# Reshaping a nanobody against a bacterial VOC domain-containing protein

The starting nanobody (VHH) lay across the strands of a bacterial VOC domain-containing protein. Residues are numbered sequentially along each chain, not by an antibody scheme.

Target: MSDTTTAATAITGVDATFYLVQDFRRAKAYWCDVMGLTPTLEGDQSVEFTLNDGATFGLYHMSDDSFHASGGVMFTVADVREAVTMYRDRGARIDEEVLDTPFCLMAFGEDTEGNTFILHQRK

Starting nanobody: QVQLVESGGGLVRTGGSLRLSCAASGSLTGSVIYKWYRQAPGLQREWIATIASRLSIFYASSVEGRFTGSRENEETVYLYLNNLEPEDTAVYYCEVYLFSPDRTYWGQGTQVTVSS

This is the structural model for those sequences.
Amino acid sequence: MSDTTTAATAITGVDATFYLVQDFRRAKAYWCDVMGLTPTLEGDQSVEFTLNDGATFGLYHMSDDSFHASGGVMFTVADVREAVTMYRDRGARIDEEVLDTPFCLMAFGEDTEGNTFILHQRK
Amino acid sequence: QVQLVESGGGLVRTGGSLRLSCAASGSLTGSVIYKWYRQAPGLQREWIATIASRLSIFYASSVEGRFTGSRENEETVYLYLNNLEPEDTAVYYCEVYLFSPDRTYWGQGTQVTVSS
Repeated sequence: MSDTTTAATAITGVDATFYLVQDFRRAKAYWCDVMGLTPTLEGDQSVEFTLNDGATFGLYHMSDDSFHASGGVMFTVADVREAVTMYRDRGARIDEEVLDTPFCLMAFGEDTEGNTFILHQRK
Repeated sequence: QVQLVESGGGLVRTGGSLRLSCAASGSLTGSVIYKWYRQAPGLQREWIATIASRLSIFYASSVEGRFTGSRENEETVYLYLNNLEPEDTAVYYCEVYLFSPDRTYWGQGTQVTVSS
């Protein structure tokens, strides 16, 4: 048996990004009401958002025993400085300090569950 | 409710190295972001580095490649200053940002002086 990757076994995409959440209602309220996302699929303990680029972002409650906060989702926004001001006015947990690097602008945020995210603007 | 203490500053010759430390005490809740700033005499405070996590560390272009940040644990971060030049002379400040309750705390600063 060859150990090479085949078309059937190759990773060819990312179907979704997601966070686990401890308090589903609290987390959903934050992402919907504060961060302005509109659900495209809802369950009792799950919600998915289809973003403008077609990507799926989700929140899932599995169990209290398996919850851990995570990070690493980098969301695209057209104007990070305006986004930070607007979302903070809505009560978002976003550090108002925008990092200005040679390649991008970034702002760091957190949801109600301790999951961290980045608002990101390419230069 | 959170106090920050910087240490490790001092007098060093051009080309020398120092390690600055920032130790937080008090109630750190949730995720926190540590930042390093410096202020040279007569200049505005300058952002140096942001330590968002052990792996997410960002630097100002003026120090990239010479300075290295690290996070030992939730309460302690370092800034390694290498290849120091007289232009690096400043008071160096540590800041911690808490997402909840959306507060920033500053240390009192540590002096770094680089001689010719």

The binder's Ile33, Ala52 and Phe58 gathered around target Phe108, while its Phe58 and framework Trp47 covered target Leu99. From CDR3, Tyr97 rested on target Ile94 and Asp95, and Phe99 stretched from target Arg93 to Glu110. Binder Ser31 hydrogen-bonded to target Glu110 and Gly114, and salt bridges joined binder Lys35 to target Asp95 and binder Asp102 to target Arg88.

The structures and all effects on binding came from a predictive model, not from experiment. Each step made substitutions in the best nanobody so far, called the template.

## The rim at target Arg93

The first step, Arg54→Gly/Ser100→Arg, scored above the starting design and became the template. Arg54 had found no steady partner, and the glycine only grazed target Gly71, Gly72 and Thr116. In CDR3, Arg100 lay against target Arg93 despite their like charges, where serine had scarcely reached. Binder Trp47 also picked up target Thr101. Either substitution could have supplied the gain.

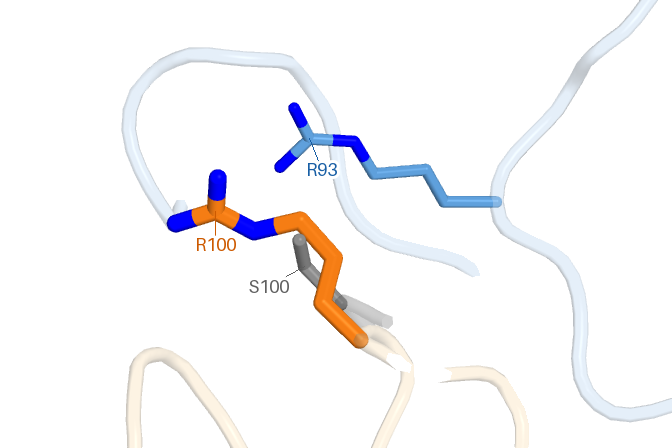
Ser100→Arg beside target Arg93, with the old side chain gray, the new one orange and target residues blue. Only one of the repeated predictions is pictured each time, with dashes for its possible hydrogen bonds; a bond that most other predictions lack is treated as absent in the text.

## CDR1 and CDR2 around target Phe108

Ser31→Pro/Leu55→Phe scored far below the template, and the model could not place it with confidence. Leu55 had sat in CDR2 against target Gly71, Gly72, Phe108, Thr116 and Ile118. Proline lacks both the hydroxyl and the backbone NH that serine offers for hydrogen bonding, and phenylalanine needs more room than leucine, so either was a possible cause.

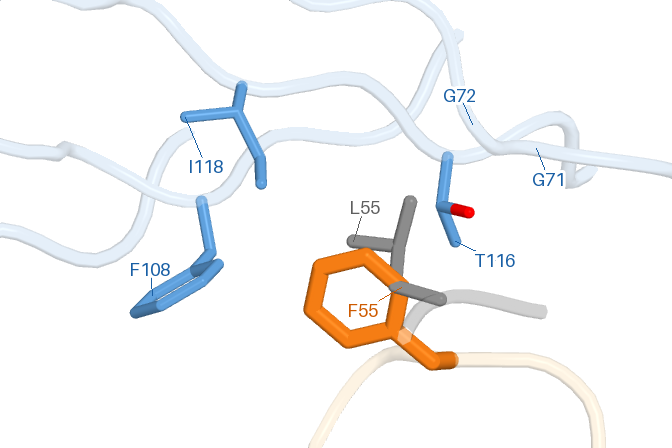
Leu55→Phe among target Gly71, Gly72, Phe108, Thr116 and Ile118.

Ile33→Val/Leu55→Phe was predicted to bind far worse, again with no trustworthy pose. Both original side chains had touched target Phe108, and this step shrank one while enlarging the other. Suspicion fell on the shared Phe55, although it had not been tested alone.

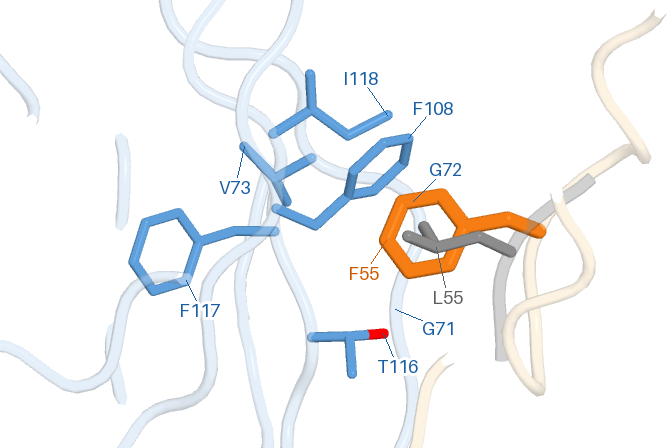
Leu55→Phe, laid onto the template's pose, with target Gly71 to Val73, Phe108 and Thr116 to Ile118.

With Ile33→Val/Thr50→Ile, the design scored above the template and replaced it. Val33 kept only a light touch on target Phe108, but Ile50 in CDR2 contacted both that ring and target Leu99, whereas threonine had met only the ring. Trading a hydroxyl for more hydrocarbon plausibly suited this greasy patch and made up for the shorter valine.

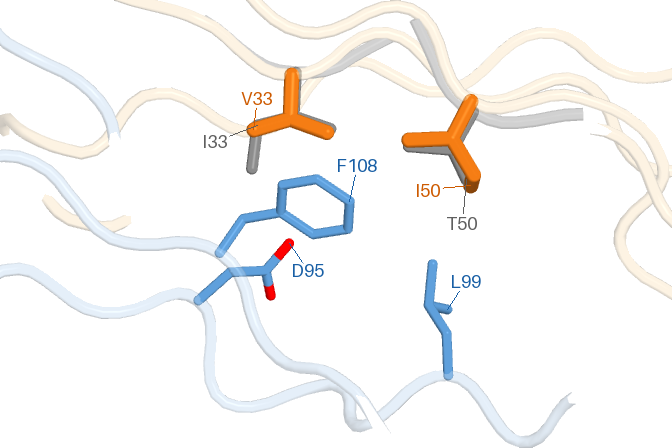
Thr50→Ile and Ile33→Val with target Asp95, Leu99 and Phe108.

## The central strands and the Ile94–Asp95 loop

Leu55→Ile/Tyr97→Asp fell far below the template and yielded no reliable complex. Tyr97 had lain on target Ile94 and Asp95 and hydrogen-bonded to the Ile94 backbone. Aspartate would remove the ring and bring a negative charge toward an acidic residue. Isoleucine, branching nearer the backbone, may also have fitted poorly in Leu55's place.

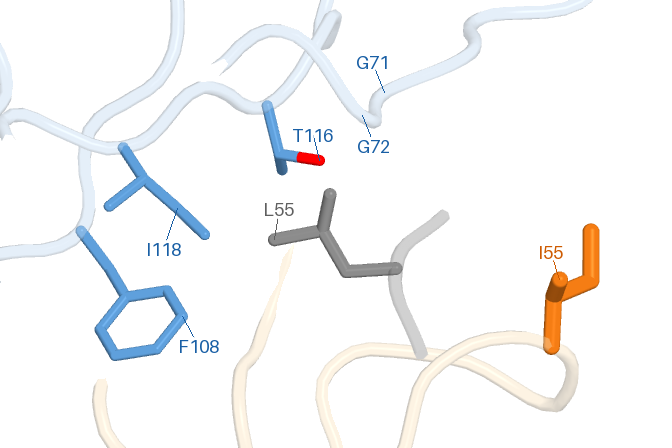
Leu55→Ile, laid onto the template's pose, with target Gly71, Gly72, Phe108, Thr116 and Ile118.

The prediction for Phe58→Lys/Tyr97→Phe was also far worse, and its docking was uncertain. Lysine put a charge where a ring had covered target Met106 and Phe108, probably a costly exchange on a nonpolar surface. Phenylalanine at binder position 97 gave up the tyrosine hydroxyl, and the two effects could not be separated.

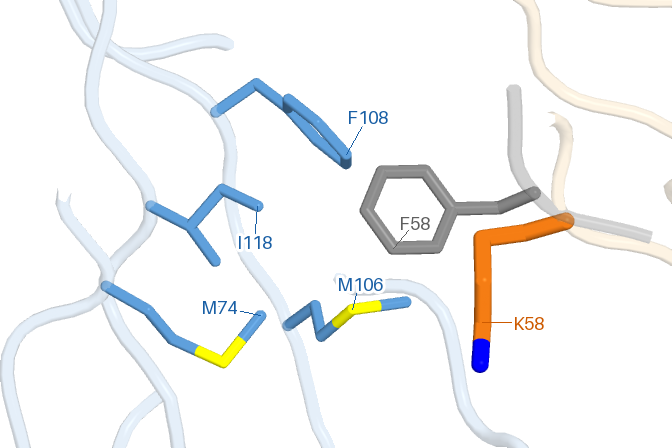
Phe58→Lys with target Met74, Met106, Phe108 and Ile118.

Gly54→Leu/Phe99→Tyr scored far below the template. Tyr99 retained the phenylalanine's contacts and even added hydrogen bonds to the backbone of target Phe108 and Gly109. Leu54, however, found no lasting partner. Nearby, binder Ser53 lost its backbone hydrogen bond to target Thr116, and Leu55 left target Gly71 and Phe108. CDR2 appeared to have been unsettled, though either substitution might have done it.

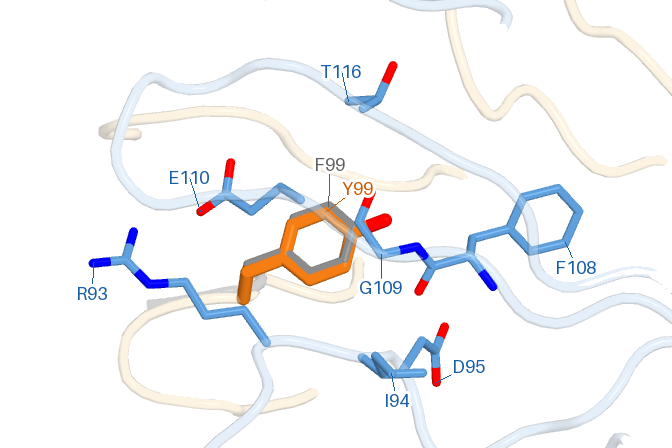
Phe99→Tyr with target Arg93 to Asp95, Phe108 to Glu110 and Thr116.

For Phe58→Gly/Arg100→Glu, the model predicted far worse binding. Glycine left only a trace of contact with target Met106, and Glu100 hardly reached target Arg93 despite its complementary charge. Binder Ile57 moved onto target Phe108, while Ser53 and Leu55 lost the same contacts as in the previous step. Removing the ring probably cost CDR2 a support.

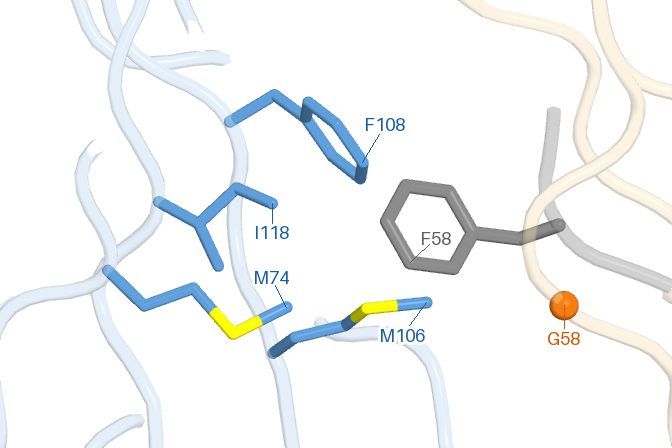
Phe58→Gly with target Met74, Met106, Phe108 and Ile118.

Val33→Leu/Leu55→Phe was predicted to bind better and became the template. Leu33 restored packing on target Phe108 and reached Asp95. Phe55 spread over target Gly72, Val73, Phe108 and Thr116 to Ile118, and binder Gly54 formed a backbone-to-backbone hydrogen bond with target Gly72. The framework gained contacts too, Tyr37 with target Glu97 and Ser61 with target Pro102, although binder Tyr97 let go of target Ile94.

Phe55 had twice appeared in designs that scored far lower. Its value evidently depended on its surroundings, which now included Leu33 and Ile50.

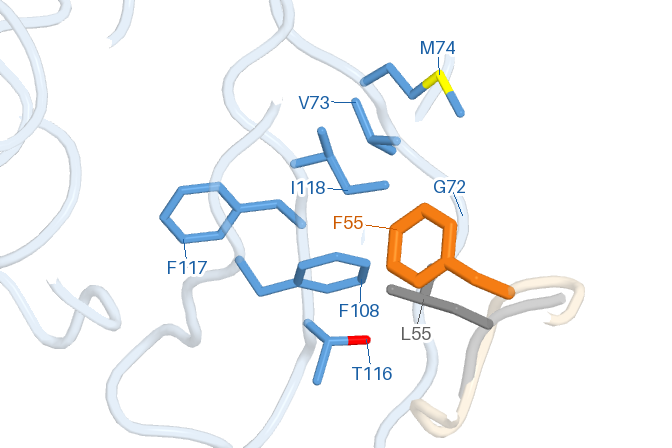
Leu55→Phe against target Gly72 to Met74, Phe108 and Thr116 to Ile118.

## CDR3 and the approach to target Glu110

Tyr97→Gln/Phe99→Val scored far below the new template, with no dependable pose. The step removed two CDR3 rings, one from target Asp95 and one from the surface formed by target Arg93 and Phe108 to Glu110. A flexible amide and a short branched side chain presumably could not cover the same ground.

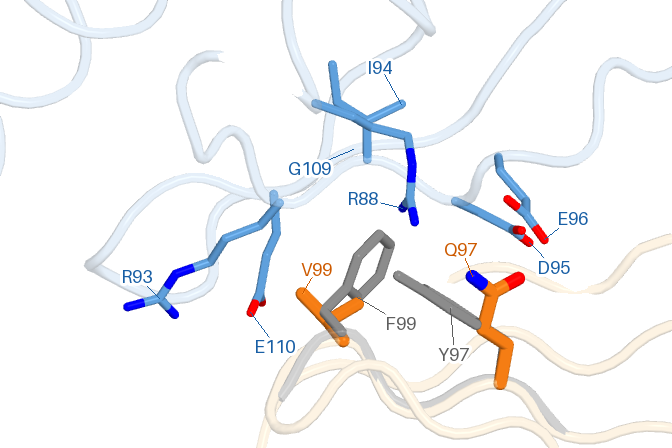
Phe99→Val and Tyr97→Gln, laid onto the template's pose, with target Arg88, Arg93 to Glu96, Gly109 and Glu110.

Ser31→Thr/Phe99→Arg likewise came out far below, and the model did not settle on a binding mode. Threonine kept a hydroxyl that could in principle bond to target Glu110 and Gly114, as serine had. Arginine was the more drastic change, replacing a well-packed ring with a positive charge near target Arg93, and seemed the likelier cause.

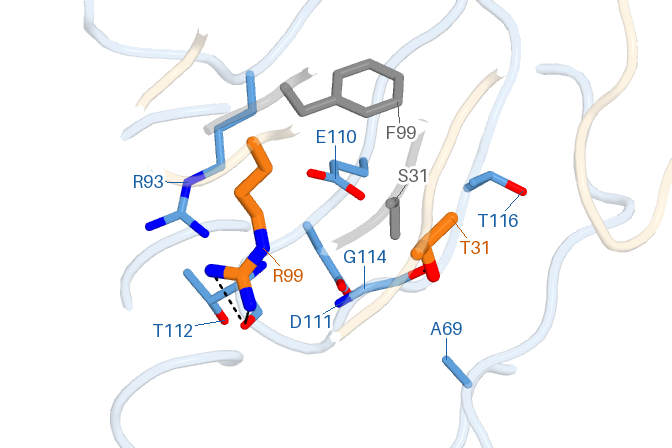
Phe99→Arg and Ser31→Thr with target Ala69, Arg93, Glu110 to Thr112, Gly114 and Thr116.

Phe55→Met/Tyr97→Arg was predicted to bind far worse. Met55 held much of the ring's site but lost target Gly72 and Val73. Arg97 formed salt bridges with target Asp95 and Glu96, while also approaching the like-charged target Arg88. Binder Phe99 and Arg100 gained contacts, but Tyr37, Trp47 and Ser53 each lost a partner. The new ion pairs apparently did not repay the poorer fit overall.

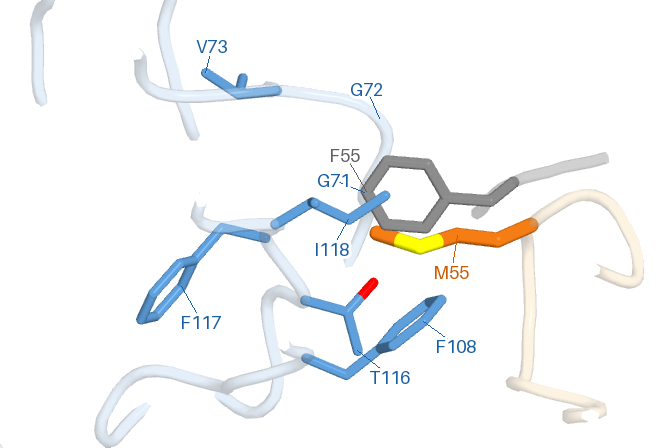
Phe55→Met with target Gly71 to Val73, Phe108 and Thr116 to Ile118.

Ser31→Pro/Ser56→Pro scored above the template and was carried forward. Pro31 exchanged serine's hydrogen bonds for packing against target Glu110, Gly114 and Thr116. Position 56 had no steady target contact before or after, so any contribution was probably indirect, perhaps by stiffening CDR2. Binder Phe55 now reached target Gly71, and Arg100 formed a salt bridge with target Glu110. Pro31 had scored poorly on an earlier template, so it too seemed to depend on context.

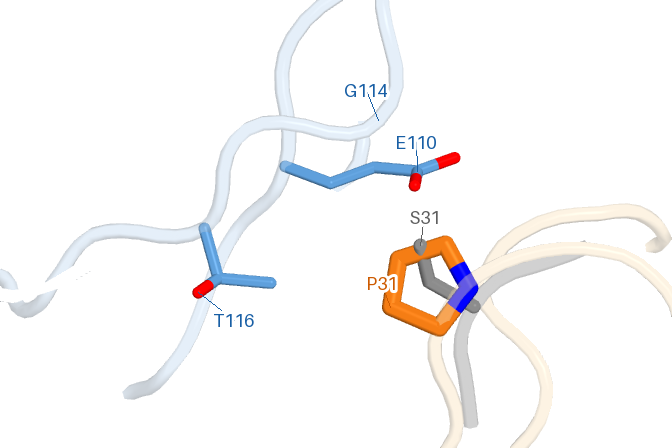
Ser31→Pro against target Glu110, Gly114 and Thr116.

## The flanks at target Met106 and Arg93

Tyr59→Val/Arg100→His was predicted to bind worse. His100 still lay on target Arg93 and avoided the like-charge pairing, but it lost the salt bridge to target Glu110. Valine gave up tyrosine's faint contact with target Thr101 and Pro102, while binder Trp47 left target Thr101 and Phe55 left target Gly71. Losses on both sides may have added up.

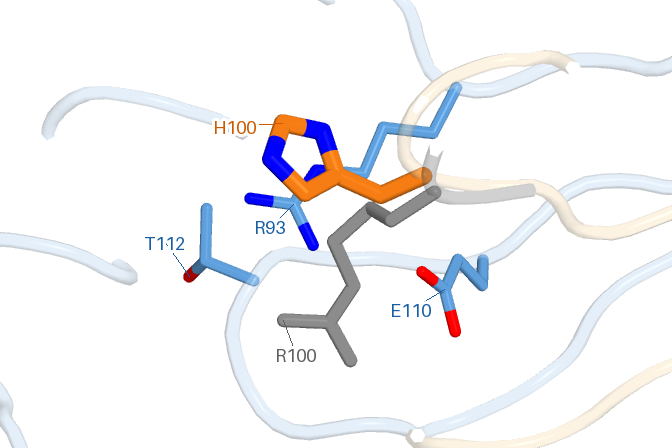
Arg100→His with target Arg93, Glu110 and Thr112.

Phe58→Leu/Arg100→His also scored below the template. Phe58 by now spanned target Met74, Met106, Phe108 and Ile118, and the smaller leucine kept only Met106 and Phe108. His100 again lacked the salt bridge, and binder Pro31 slipped off target Thr116. Both histidine designs were consistent with a preference for arginine, though neither isolated it.

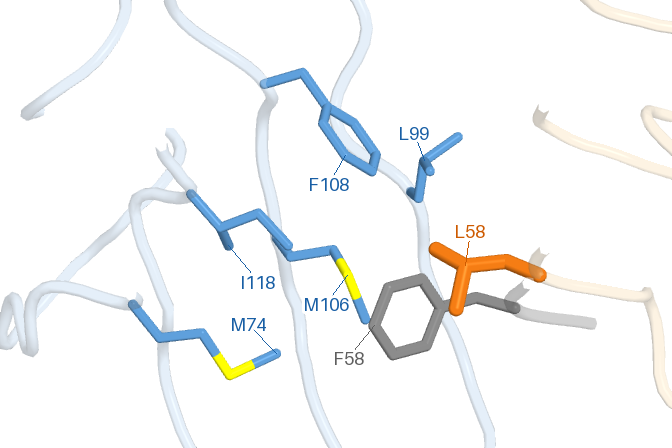
Phe58→Leu with target Met74, Leu99, Met106, Phe108 and Ile118.

Phe58→Leu/Tyr97→His landed far below the template. Leu58 made the same reduced contacts, His97 still touched target Asp95, and binder Ser61 lost target Pro102. Since the leucine was common to both steps, histidine seemed more costly at position 97 than at 100, for reasons the contacts did not make clear.

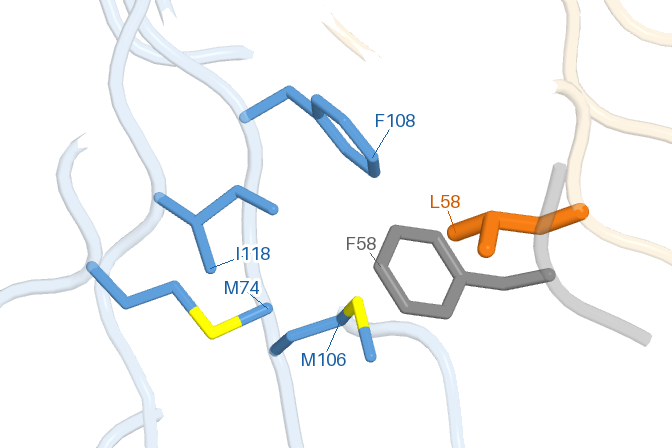
Phe58→Leu with target Met74, Met106, Phe108 and Ile118.

## The Glu110 strand and the Gly71–Gly72 loop

Far worse binding was predicted for Pro31→Arg/Phe99→Glu, which could not be docked convincingly. Arginine replaced a compact ring seated against target Glu110, Gly114 and Thr116 with a long, flexible chain. Glutamate removed the aromatic packing at binder position 99 and would have put a negative charge near target Glu110.

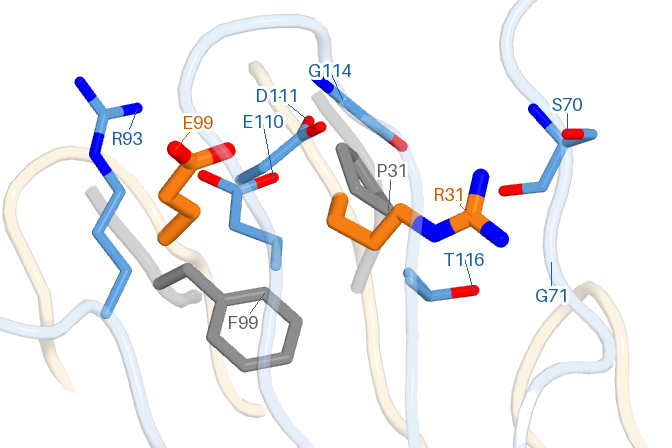
Phe99→Glu and Pro31→Arg, laid onto the template's pose, with target Ser70, Gly71, Arg93, Glu110, Asp111, Gly114 and Thr116.

Phe99→Leu/Arg100→Ser scored below the template. Leu99 kept target Ile94, Gly109 and Glu110 and added Asp95, but no longer reached Arg93 or Phe108. Ser100 touched target Arg93 and made a backbone hydrogen bond to Glu110 in place of the salt bridge, and binder Ser61 lost target Pro102. The drop was milder than in the other steps at position 99, suggesting that leucine partly stood in for the ring.

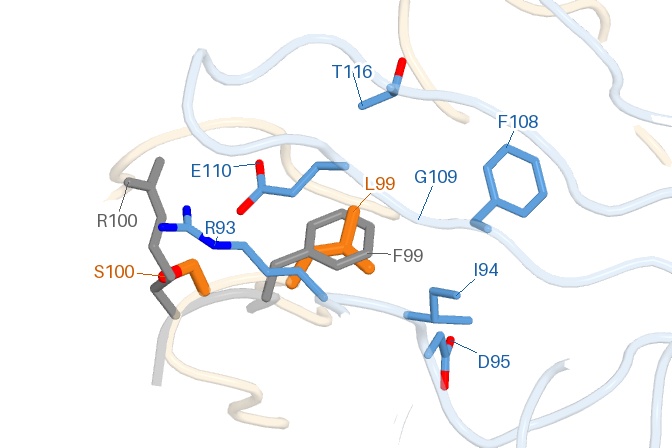
Phe99→Leu and Arg100→Ser with target Arg93 to Asp95, Phe108 to Glu110 and Thr116.

Gly54→Leu/Tyr97→Ile was predicted to bind far worse, and its position on the target was unresolved. Gly54 had bonded backbone to backbone with target Gly72, a close approach that a bulky side chain might obstruct. Isoleucine also took the aromatic ring away from target Asp95, so the loss could not be assigned to one substitution.

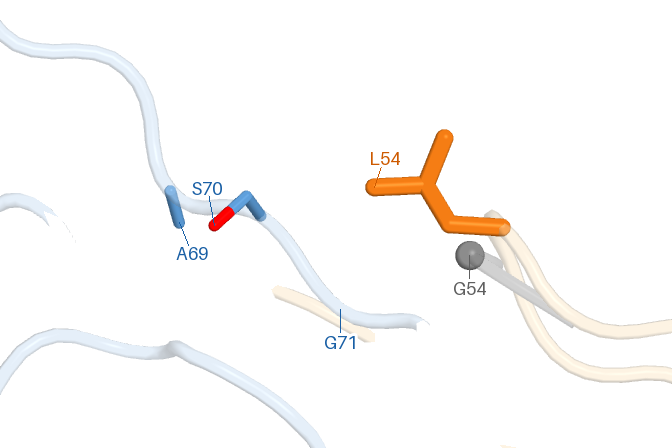
Gly54→Leu beside target Ala69, Ser70 and Gly71.

## The resulting interface

The best design was the template produced by Ser31→Pro/Ser56→Pro. Relative to the start it carried Ser31→Pro/Ile33→Leu/Thr50→Ile/Arg54→Gly/Leu55→Phe/Ser56→Pro/Ser100→Arg. It was predicted to bind far better, with a confidently modelled interface.

Final nanobody: QVQLVESGGGLVRTGGSLRLSCAASGSLTGPVLYKWYRQAPGLQREWIAIIASGFPIFYASSVEGRFTGSRENEETVYLYLNNLEPEDTAVYYCEVYLFRPDRTYWGQGTQVTVSS

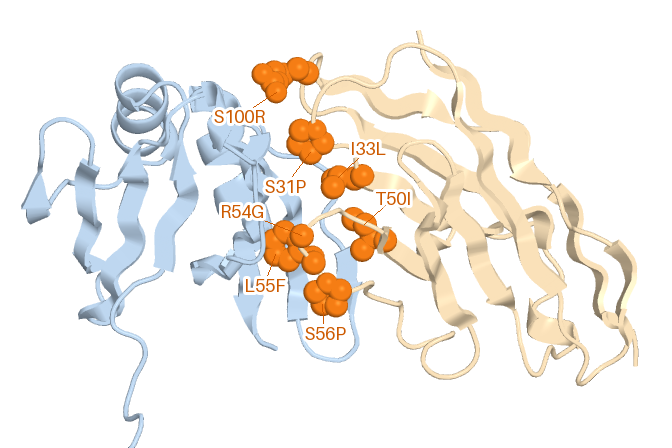
The final complex, with the target pale blue, the binder pale orange and side chains that differ from the start as orange spheres.

## What this target wants from a binder

The predictions favored a hydrophobic cluster around target Phe108: binder Leu33, Ile50 and Ala52, with Phe55 extending toward target Gly72 and Ile118, and Phe58 covering target Met74 and Met106. Binder Trp47 continued this surface over target Leu99. Glycine at 54 was favored beside the target's glycine loop, and a compact proline at 31 against target Glu110. Phe55 and Pro31 scored well only on later templates, so they are best taken together with the rest of the set.

In CDR3, the model preferred tyrosine at 97 and phenylalanine at 99. Every design that replaced either scored lower, although always with a second substitution present. Favored charges lay around this packing, pairing binder Lys35 with target Asp95, binder Arg100 with target Glu110, and binder Asp102 with target Arg88. Like charges were tolerated between binder Arg100 and target Arg93, and between binder Glu95 and target Asp95.

The predictions argued against shrinking or charging the rings at binder positions 58, 97 and 99, against bulk at 54, and against trading broad packing for an extra hydrogen bond or salt bridge.